Editing a nanobody against a fungal protein

The target is a fungal N-terminal domain-containing protein from Herpotrichiellaceae, or possibly one domain of it. Its binding site is mostly helical, with a few loop residues.

Target sequence: MDLLLREEAGRAQDISEILNAVRNNDLDHEQDITLAITGLNGLSWALRELNRQIDAVNGRLRKTFANDLKLLQHSVAFTLQDVWTILGRLPRVAIAADYQDAWKELVRYCTNMGKQTLDMRLKTYELFACSLCKVLQR

Starting nanobody: QVQLQESGGGLVQAGGSLRLSCKASGINARMALATWYRQAPGKERELVALISRRNIGDTVDSVKGRFTISRDNVQNTVYLEMNNLKPEDTAVYYCNAAMEGVFNFYWGQGTQVTVSS

Predicted starting complex, target first:
């Protein structure tokens, strides 16, 4: 569990770096892409903080919150894997249209999956992670 | 088969209180994570609060101290208690939930909250 949270935090950061290139090539959606980048970086930070808190507590507290931790981990992993797959379709030498198409596909994915923007879903995961951090600090 | 129904919205004066409910129904419709969102006219839907099956929950900073989220697992219902309401809280409030064992999310139809001066 702890290793997987750190892994997902790293994946969120890696996706945010890819989205910087997407943003530079899709000025019409710059603000929406910026919200997604900010959401990914916020989620990455929250997952790393949660991992640190879990490392600091004993196994009894881990068992108490095991189902919530698994729910967060699975939800984040599923979302980030699908985003990663979409962005992984970018050719090695991409043109602006490739980046714009990738963003359109990403928007369709988030809309079709939950009628949400990517930013909304990422903020939900971040708030959940932060709420778990607060409980573990007590 | 799984349905979420919001209730408890209405018209209230600034400073007043409302309690929203979100009841899940259907076979095995146990909410693993329940989330309240709101959408003001012409605005994007925004996160307000969430709560897990084990009562791990929080609210966003803009409503911290005024809104409280809770749940009753026997009634399969999540509540959003809204106090000291302000005109900027005027919105349609939506319940969203992931059910136990299901990854996907379900939405309610929304309940209108209108806060007058």
């Amino acid at each position: 569990m702890d290793l997987l949270l750190r892994e997902e935090a790293g994946r969120a950061q890696d996706i945010s770096e890819i989205l910087n290139a997407v943003r530079n090539n899709d000025l019409d959606h710059e603000q929406d892409i910026t919200l997604a980048i900010t959401g990914l970086n916020g989620l990455s930070w929250a997952l790393r903080e949660l991992n640190r808190q879990i490392d600091a507590v004993n196994g009894r507290l881990r068992k108490t919150f095991a189902n919530d931790l698994k729910l967060l981990q699975h939800s984040v992993a599923f979302t980030l894997q699908d985003v990663w797959t979409i962005l992984g379709r970018l050719p090695r030498v991409a043109i602006a249209a490739d980046y714009q198409d990738a963003w359109k596909e990403l928007v369709r994915y988030c809309t079709n999956m939950g009628k949400q923007t990517l930013d909304m879903r990422l903020k939900t995961y971040e708030l959940f992670a932060c709420s778990l951090c607060k409980v573990l600090q007590r | 088969q799984v349905q979420l129904q919001e209730s408890g919205g209405g018209l209230v004066q600034a400073g007043g209180s409302l309690r929203l409910s979100c009841k899940a129904s259907g076979i095995n419709a146990r909410m693993a994570l329940a989330t309240w969102y709101r959408q003001a006219p012409g605005k994007e839907r925004e996160l307000v609060a969430l709560i897990s099956r084990r009562n791990i929950g929080d609210t966003v900073d803009s409503v911290k101290g005024r809104f409280t989220i809770s749940r009753d697992n026997v009634q399969n219902t999540v509540y959003l208690e809204m106090n000291n309401l302000k005109p900027e809280d005027t919105a349609v409030y939506y319940c969203n939930a992931a059910m136990e064992g299901v990854f996907n999310f379900y939405w309610g139809q929304g309940t209108q909250v209108t806060v007058s001066s």

Numbering runs sequentially along each chain and follows no antibody scheme. Every structure and outcome here is a computed view of the interface, not a laboratory measurement. Each design is made from the template, meaning the best design so far.

1. Q: Binder L50, in CDR2, rests on target T124, L127 and F128. How does L to N at position 50 affect recognition?

A: Predicted recognition suffers greatly, and no reliable pose emerges. A polar amide probably suits this largely greasy patch poorly.

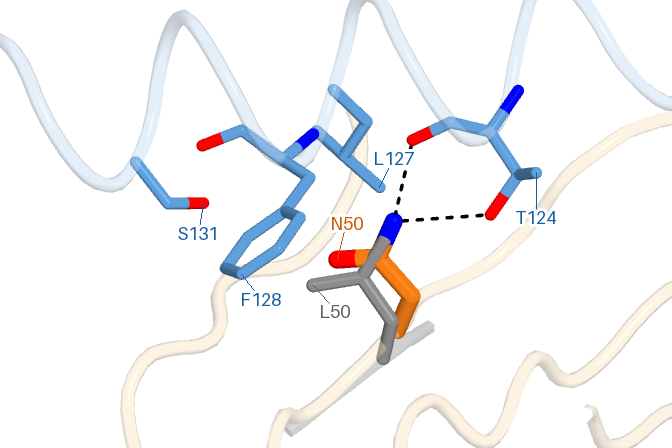
L to N at position 50, with the old side chain gray, the new one orange and target T124, L127, F128 and S131 blue. In every panel, a dashed line is a polar contact in that particular model; a bond that most other predictions lack is treated as absent in the text.

2. Q: Binder L33 touches target F128, binder D58 meets target L127 and K134, and binder F103 touches target F78. Assume L to T at position 33, D to Q at 58 and F to Y at 103. Is binding predicted to drop?

A: Yes, sharply. With no dependable pose, the cause cannot be assigned to any one edit.

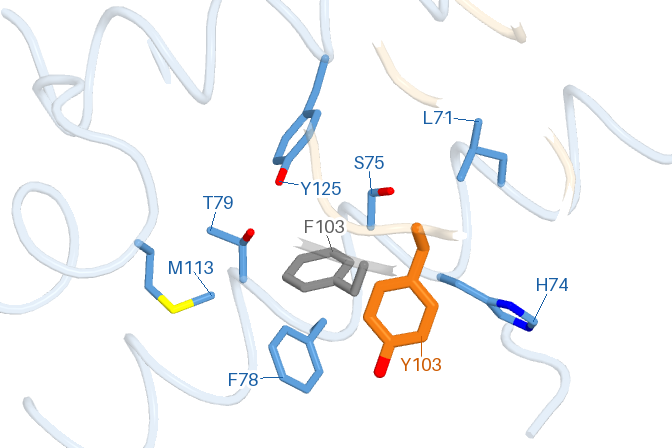
F to Y at position 103, with target residues including L71, H74 and F78.

3. Q: Binder S52 hydrogen-bonds to target D68 and, like binder L50, touches target F128; binder F103 meets target F78. Is binding enhanced by L to N at position 50, S to N at 52 and F to I at 103?

A: No, predicted binding is greatly diminished, and the pose is uncertain. Design 1 suggests that N50 alone could account for this.

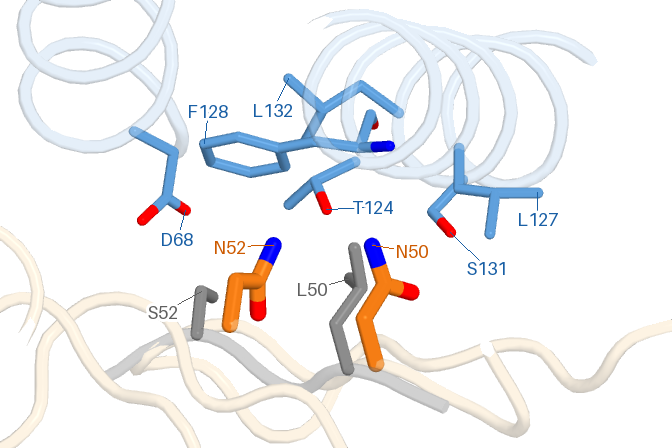
L to N at position 50 and S to N at 52, with target D68, T124, L127 and F128.

4. Q: Binder R54, in CDR2, only grazes target T64 and D68. Does R to S at position 54 favour binding or disfavour it?

A: The prediction favours it, and S54 enters the template. Serine hydrogen-bonds to target D68, although binder F105 loses target R121. The short side chain may place a donor more neatly than flexible arginine does.

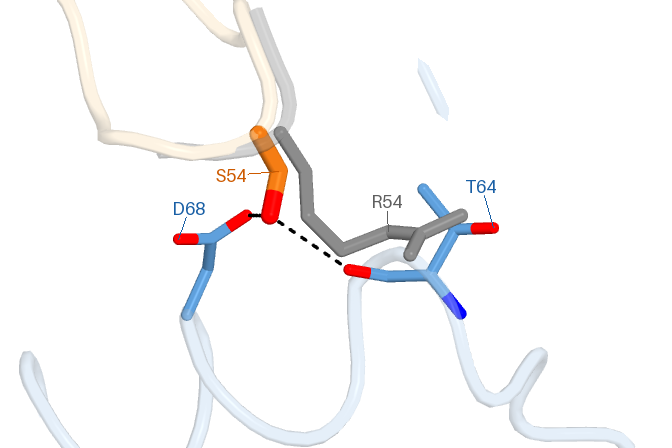
R to S at position 54, with target T64 and D68.

5. Q: Binder L50 and S52 share target F128, while binder I56 lies against target F65, S131, L132 and V135. What happens to recognition with L to F at position 50, S to Y at 52 and I to H at 56?

A: Modelled recognition suffers badly. The pose shifts: Y52 hydrogen-bonds to target S131, but F50 loses target T124 and F128, and H56 keeps only target F65 and V135. Together, the rings may be too bulky.

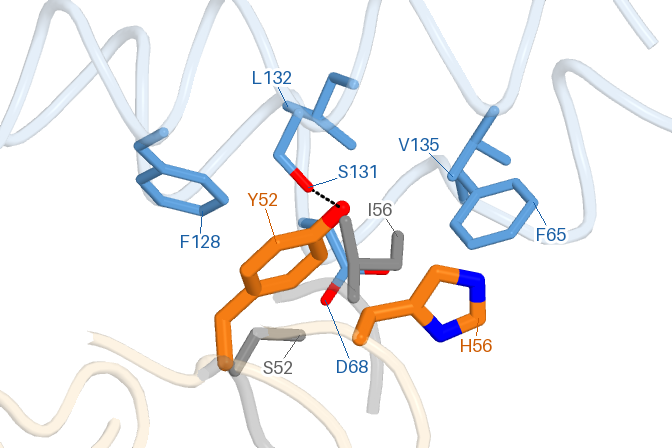
S to Y at position 52 and I to H at 56, with target F65, D68, F128, S131 and V135.

6. Q: In the template, binder F103 of CDR3 leans on target H74. Assume F to L at position 103. Is binding predicted to drop?

A: No, it should stay about level, and the template keeps F103. Leucine touches target H74 and F78, apparently an adequate nonpolar substitute.

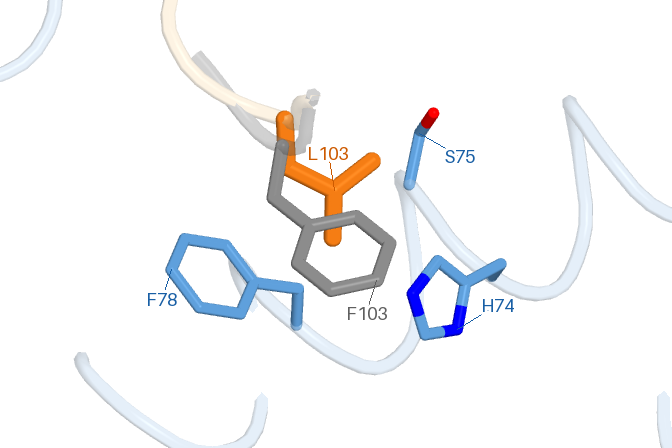
F to L at position 103, with target H74, S75 and F78.

7. Q: Is binding enhanced by F to S at position 103, replacing that same ring beside target H74?

A: No, predicted binding is essentially unaltered, and the template stands. Serine makes no lasting target contact, suggesting that this position contributes little.

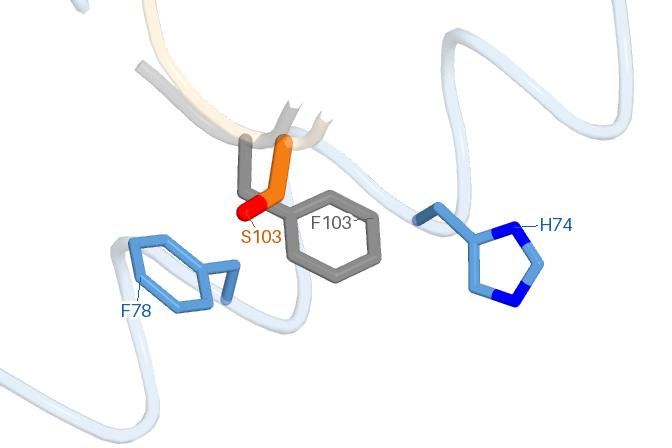
F to S at position 103, with target H74 and F78.

8. Q: Binder L33, in CDR1, sits against target F128. Does L to R at position 33 favour binding or disfavour it?

A: It strongly disfavours predicted binding, leaving no trustworthy pose. Burying a long, charged side chain here is probably costly.

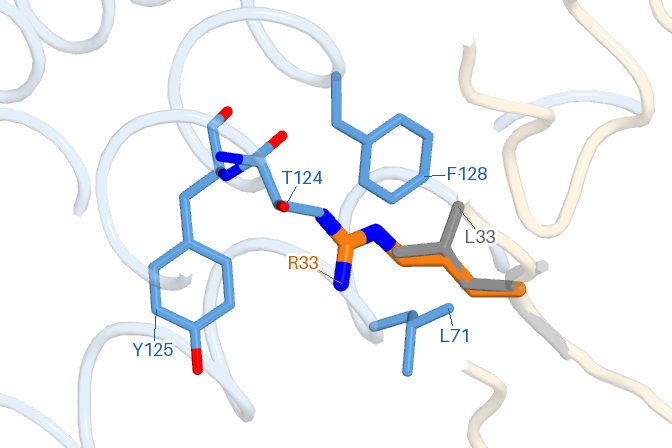
L to R at position 33, overlaid on the template's pose, with target L71, T124, Y125 and F128.

9. Q: Binder I56, in CDR2, contacts target F65, S131, L132 and V135. How does I to V at position 56 affect recognition?

A: Predicted recognition improves, and V56 joins the template. The smaller valine touches the same residues, so the contacts do not explain the gain.

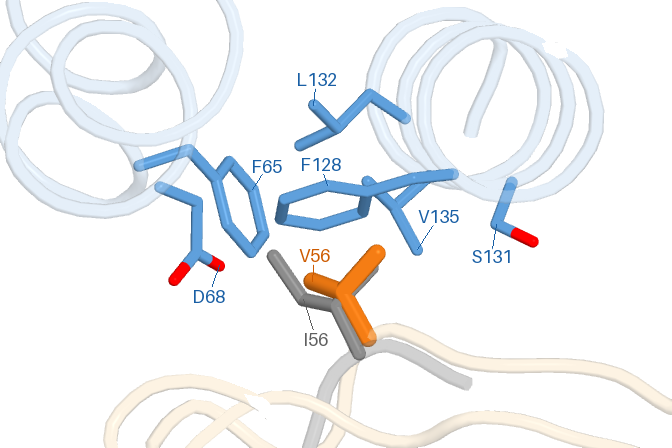
I to V at position 56, with target F65, S131, L132 and V135.

10. Q: Binder D58, in CDR2, forms a salt bridge with target K134. Suppose D to N at position 58 is introduced. Is binding predicted to drop?

A: No, it is predicted to stay level, and the template keeps D58. Asparagine merely brushes target L127, S131 and K134, and binder S54 loses its hydrogen bond to target D68. The salt bridge seems dispensable.

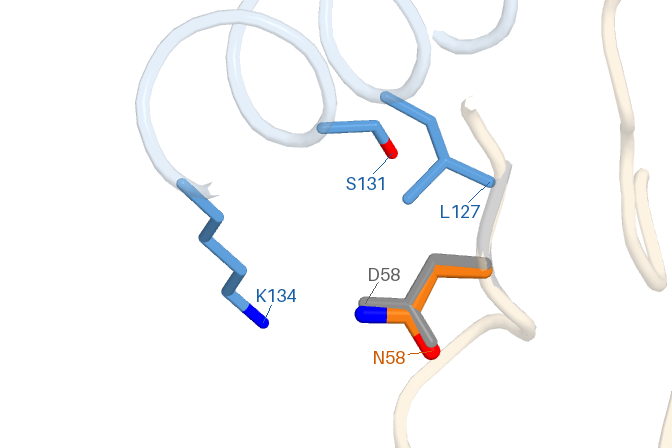
D to N at position 58, with target L127, S131 and K134.

11. Q: Binder A98, in CDR3, has no consistent partner on the target. Is binding enhanced by A to I at position 98?

A: No, computed binding is much the same, so A98 stays. Isoleucine only skims target L71 and S75, probably too lightly to matter.

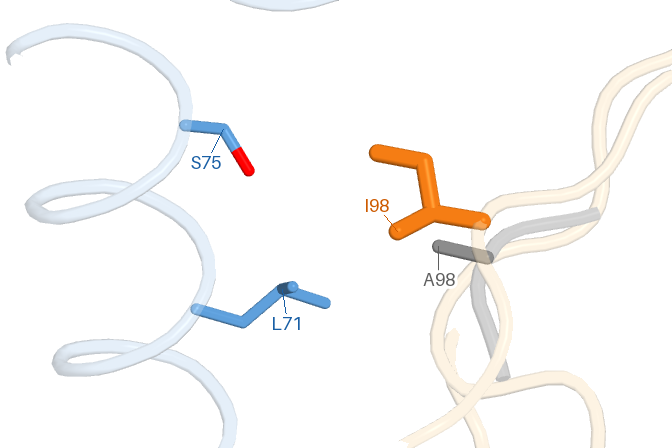
A to I at position 98, with target L71 and S75.

12. Q: Binder S52, in CDR2, hydrogen-bonds to target D68 and touches target F128. Does S to I at position 52 favour binding or disfavour it?

A: The prediction strongly disfavours it. Isoleucine touches both residues without the hydrogen bond. Binder D58 gains target L127, but binder V56 loses target F65 and L132. In this loop setting, the lost bond to D68 may go uncompensated.

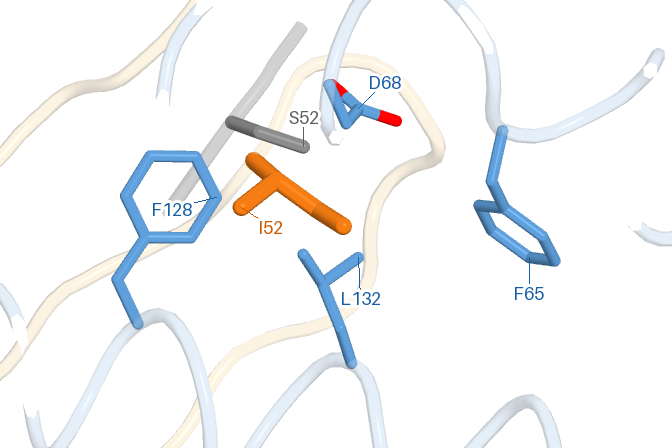
S to I at position 52, with target F65, D68, F128 and L132.

13. Q: Starting from the same serine beside target D68 and F128, what does S to T at position 52 do to recognition?

A: Predicted recognition suffers. Threonine keeps the hydrogen bond, and binder D58 gains contacts with target L127 and S131, so the contacts offer no clear explanation. The extra methyl group may fit this version of the loop awkwardly.

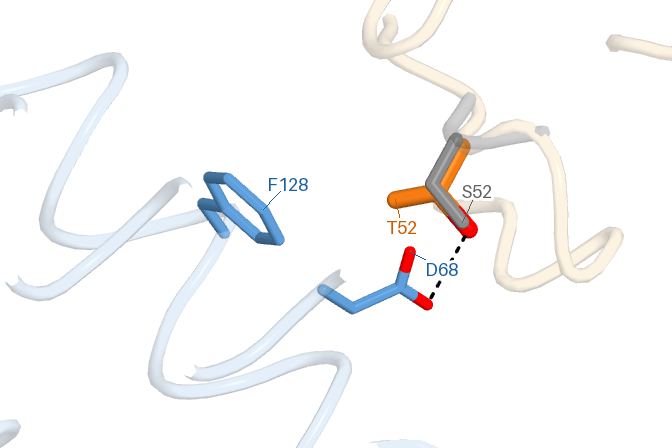
S to T at position 52, with target D68 and F128.

14. Q: Binder S52 meets target D68 and F128, binder R53 has no steady partner, and binder D58 pairs with target K134. Assume S to I at position 52, R to I at 53 and D to N at 58. Is binding predicted to drop?

A: No, it is predicted to rise, and all three edits enter the template. I52 lies against target D68, F128, S131 and L132. I53 touches target T64 and N67, and its backbone hydrogen-bonds to target D68. N58 rests on target L127 and hydrogen-bonds to target S131 and K134. Since I52 alone does much worse and N58 alone is neutral, the edits probably cooperate, perhaps because the backbone now supplies D68 with a partner. No design isolates I53.

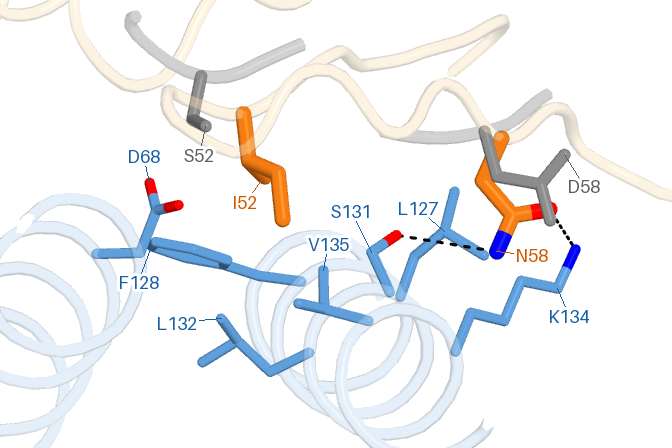
S to I at position 52 and D to N at 58, with target D68, L127, F128, S131 and K134.

15. Q: Binder S54 now hydrogen-bonds to target D68 and the backbone of target F65, and touches target V135. Is binding enhanced by S to N at position 54?

A: No, predicted binding is greatly diminished. Asparagine still bonds to D68 and reaches the backbone of target T64, but loses the F65 hydrogen bond, its own backbone bond to D68 and the V135 contact. As design 4 also suggests, this spot seems to suit a small side chain.

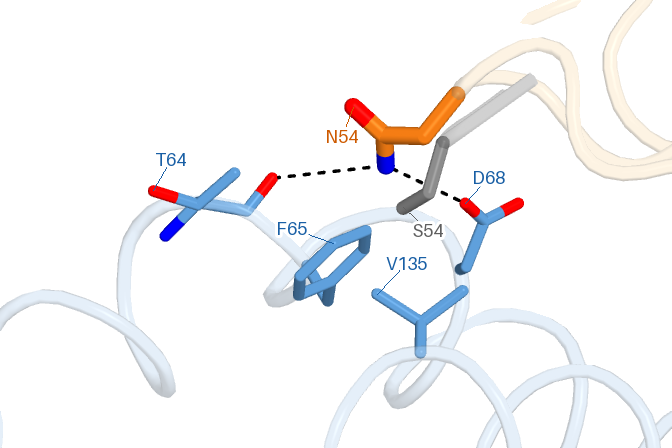
S to N at position 54, with target T64, F65, D68 and V135.

16. Q: Binder T35 and N55 lightly touch target T124 and R138, respectively, while binder F103 rests on target K70, L71 and H74. Do T to L at position 35, N to Q at 55 and F to M at 103 favour binding or disfavour it?

A: Together they disfavour predicted binding. L35 presses on T124, Q55 has no stable contact, and M103 keeps the same partners. Binder L47 trades target K123 for T124, and binder W107 loses its hydrogen bond to the target G114 backbone. These framework changes may matter, but no single edit can be blamed.

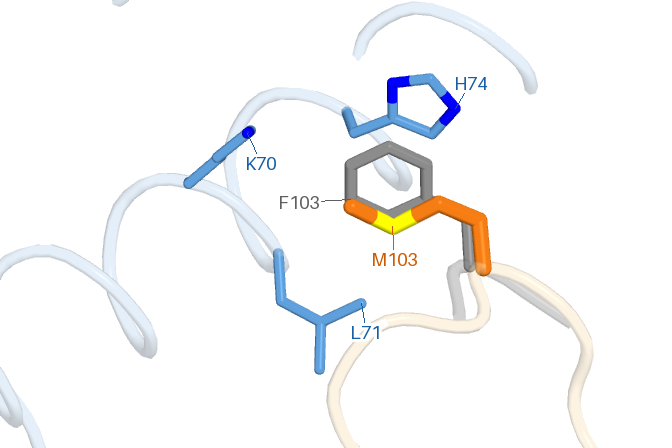
F to M at position 103, with target K70, L71 and H74.

The best overall is design 14, with a confidently modelled interface and a far better prediction than the start. It carries I52, I53, S54, V56 and N58, all in CDR2.

Final sequence: QVQLQESGGGLVQAGGSLRLSCKASGINARMALATWYRQAPGKERELVALIIISNVGNTVDSVKGRFTISRDNVQNTVYLEMNNLKPEDTAVYYCNAAMEGVFNFYWGQGTQVTVSS

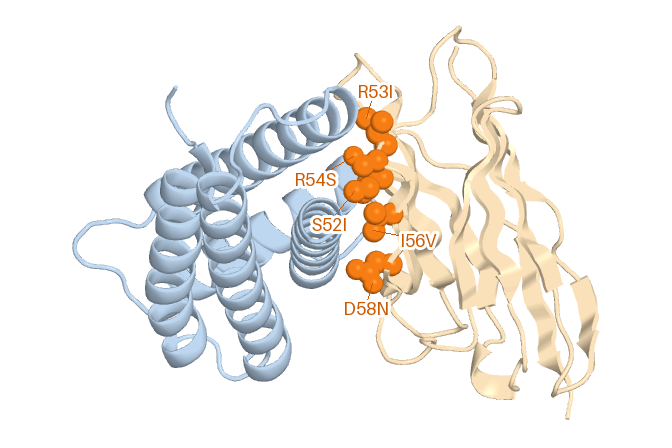
The final complex, with the target pale blue, the binder pale orange and side chains that differ from the start as orange spheres.

The predictions favour a nonpolar core, with binder L33, L47 and L50 covering target M120, L127 and F128, alongside hydrogen bonds from framework Y37 and W107. In CDR2 they favour small, polar serine at 54 facing target D68, compact valine at 56, and I52, I53 and N58 as a set. Binder positions 98 and 103 tolerate the single edits tried, without gain. The predictions argue against asparagine at 50 or 54, arginine at 33, several rings at once in CDR2, and a branched side chain at 52 introduced on its own.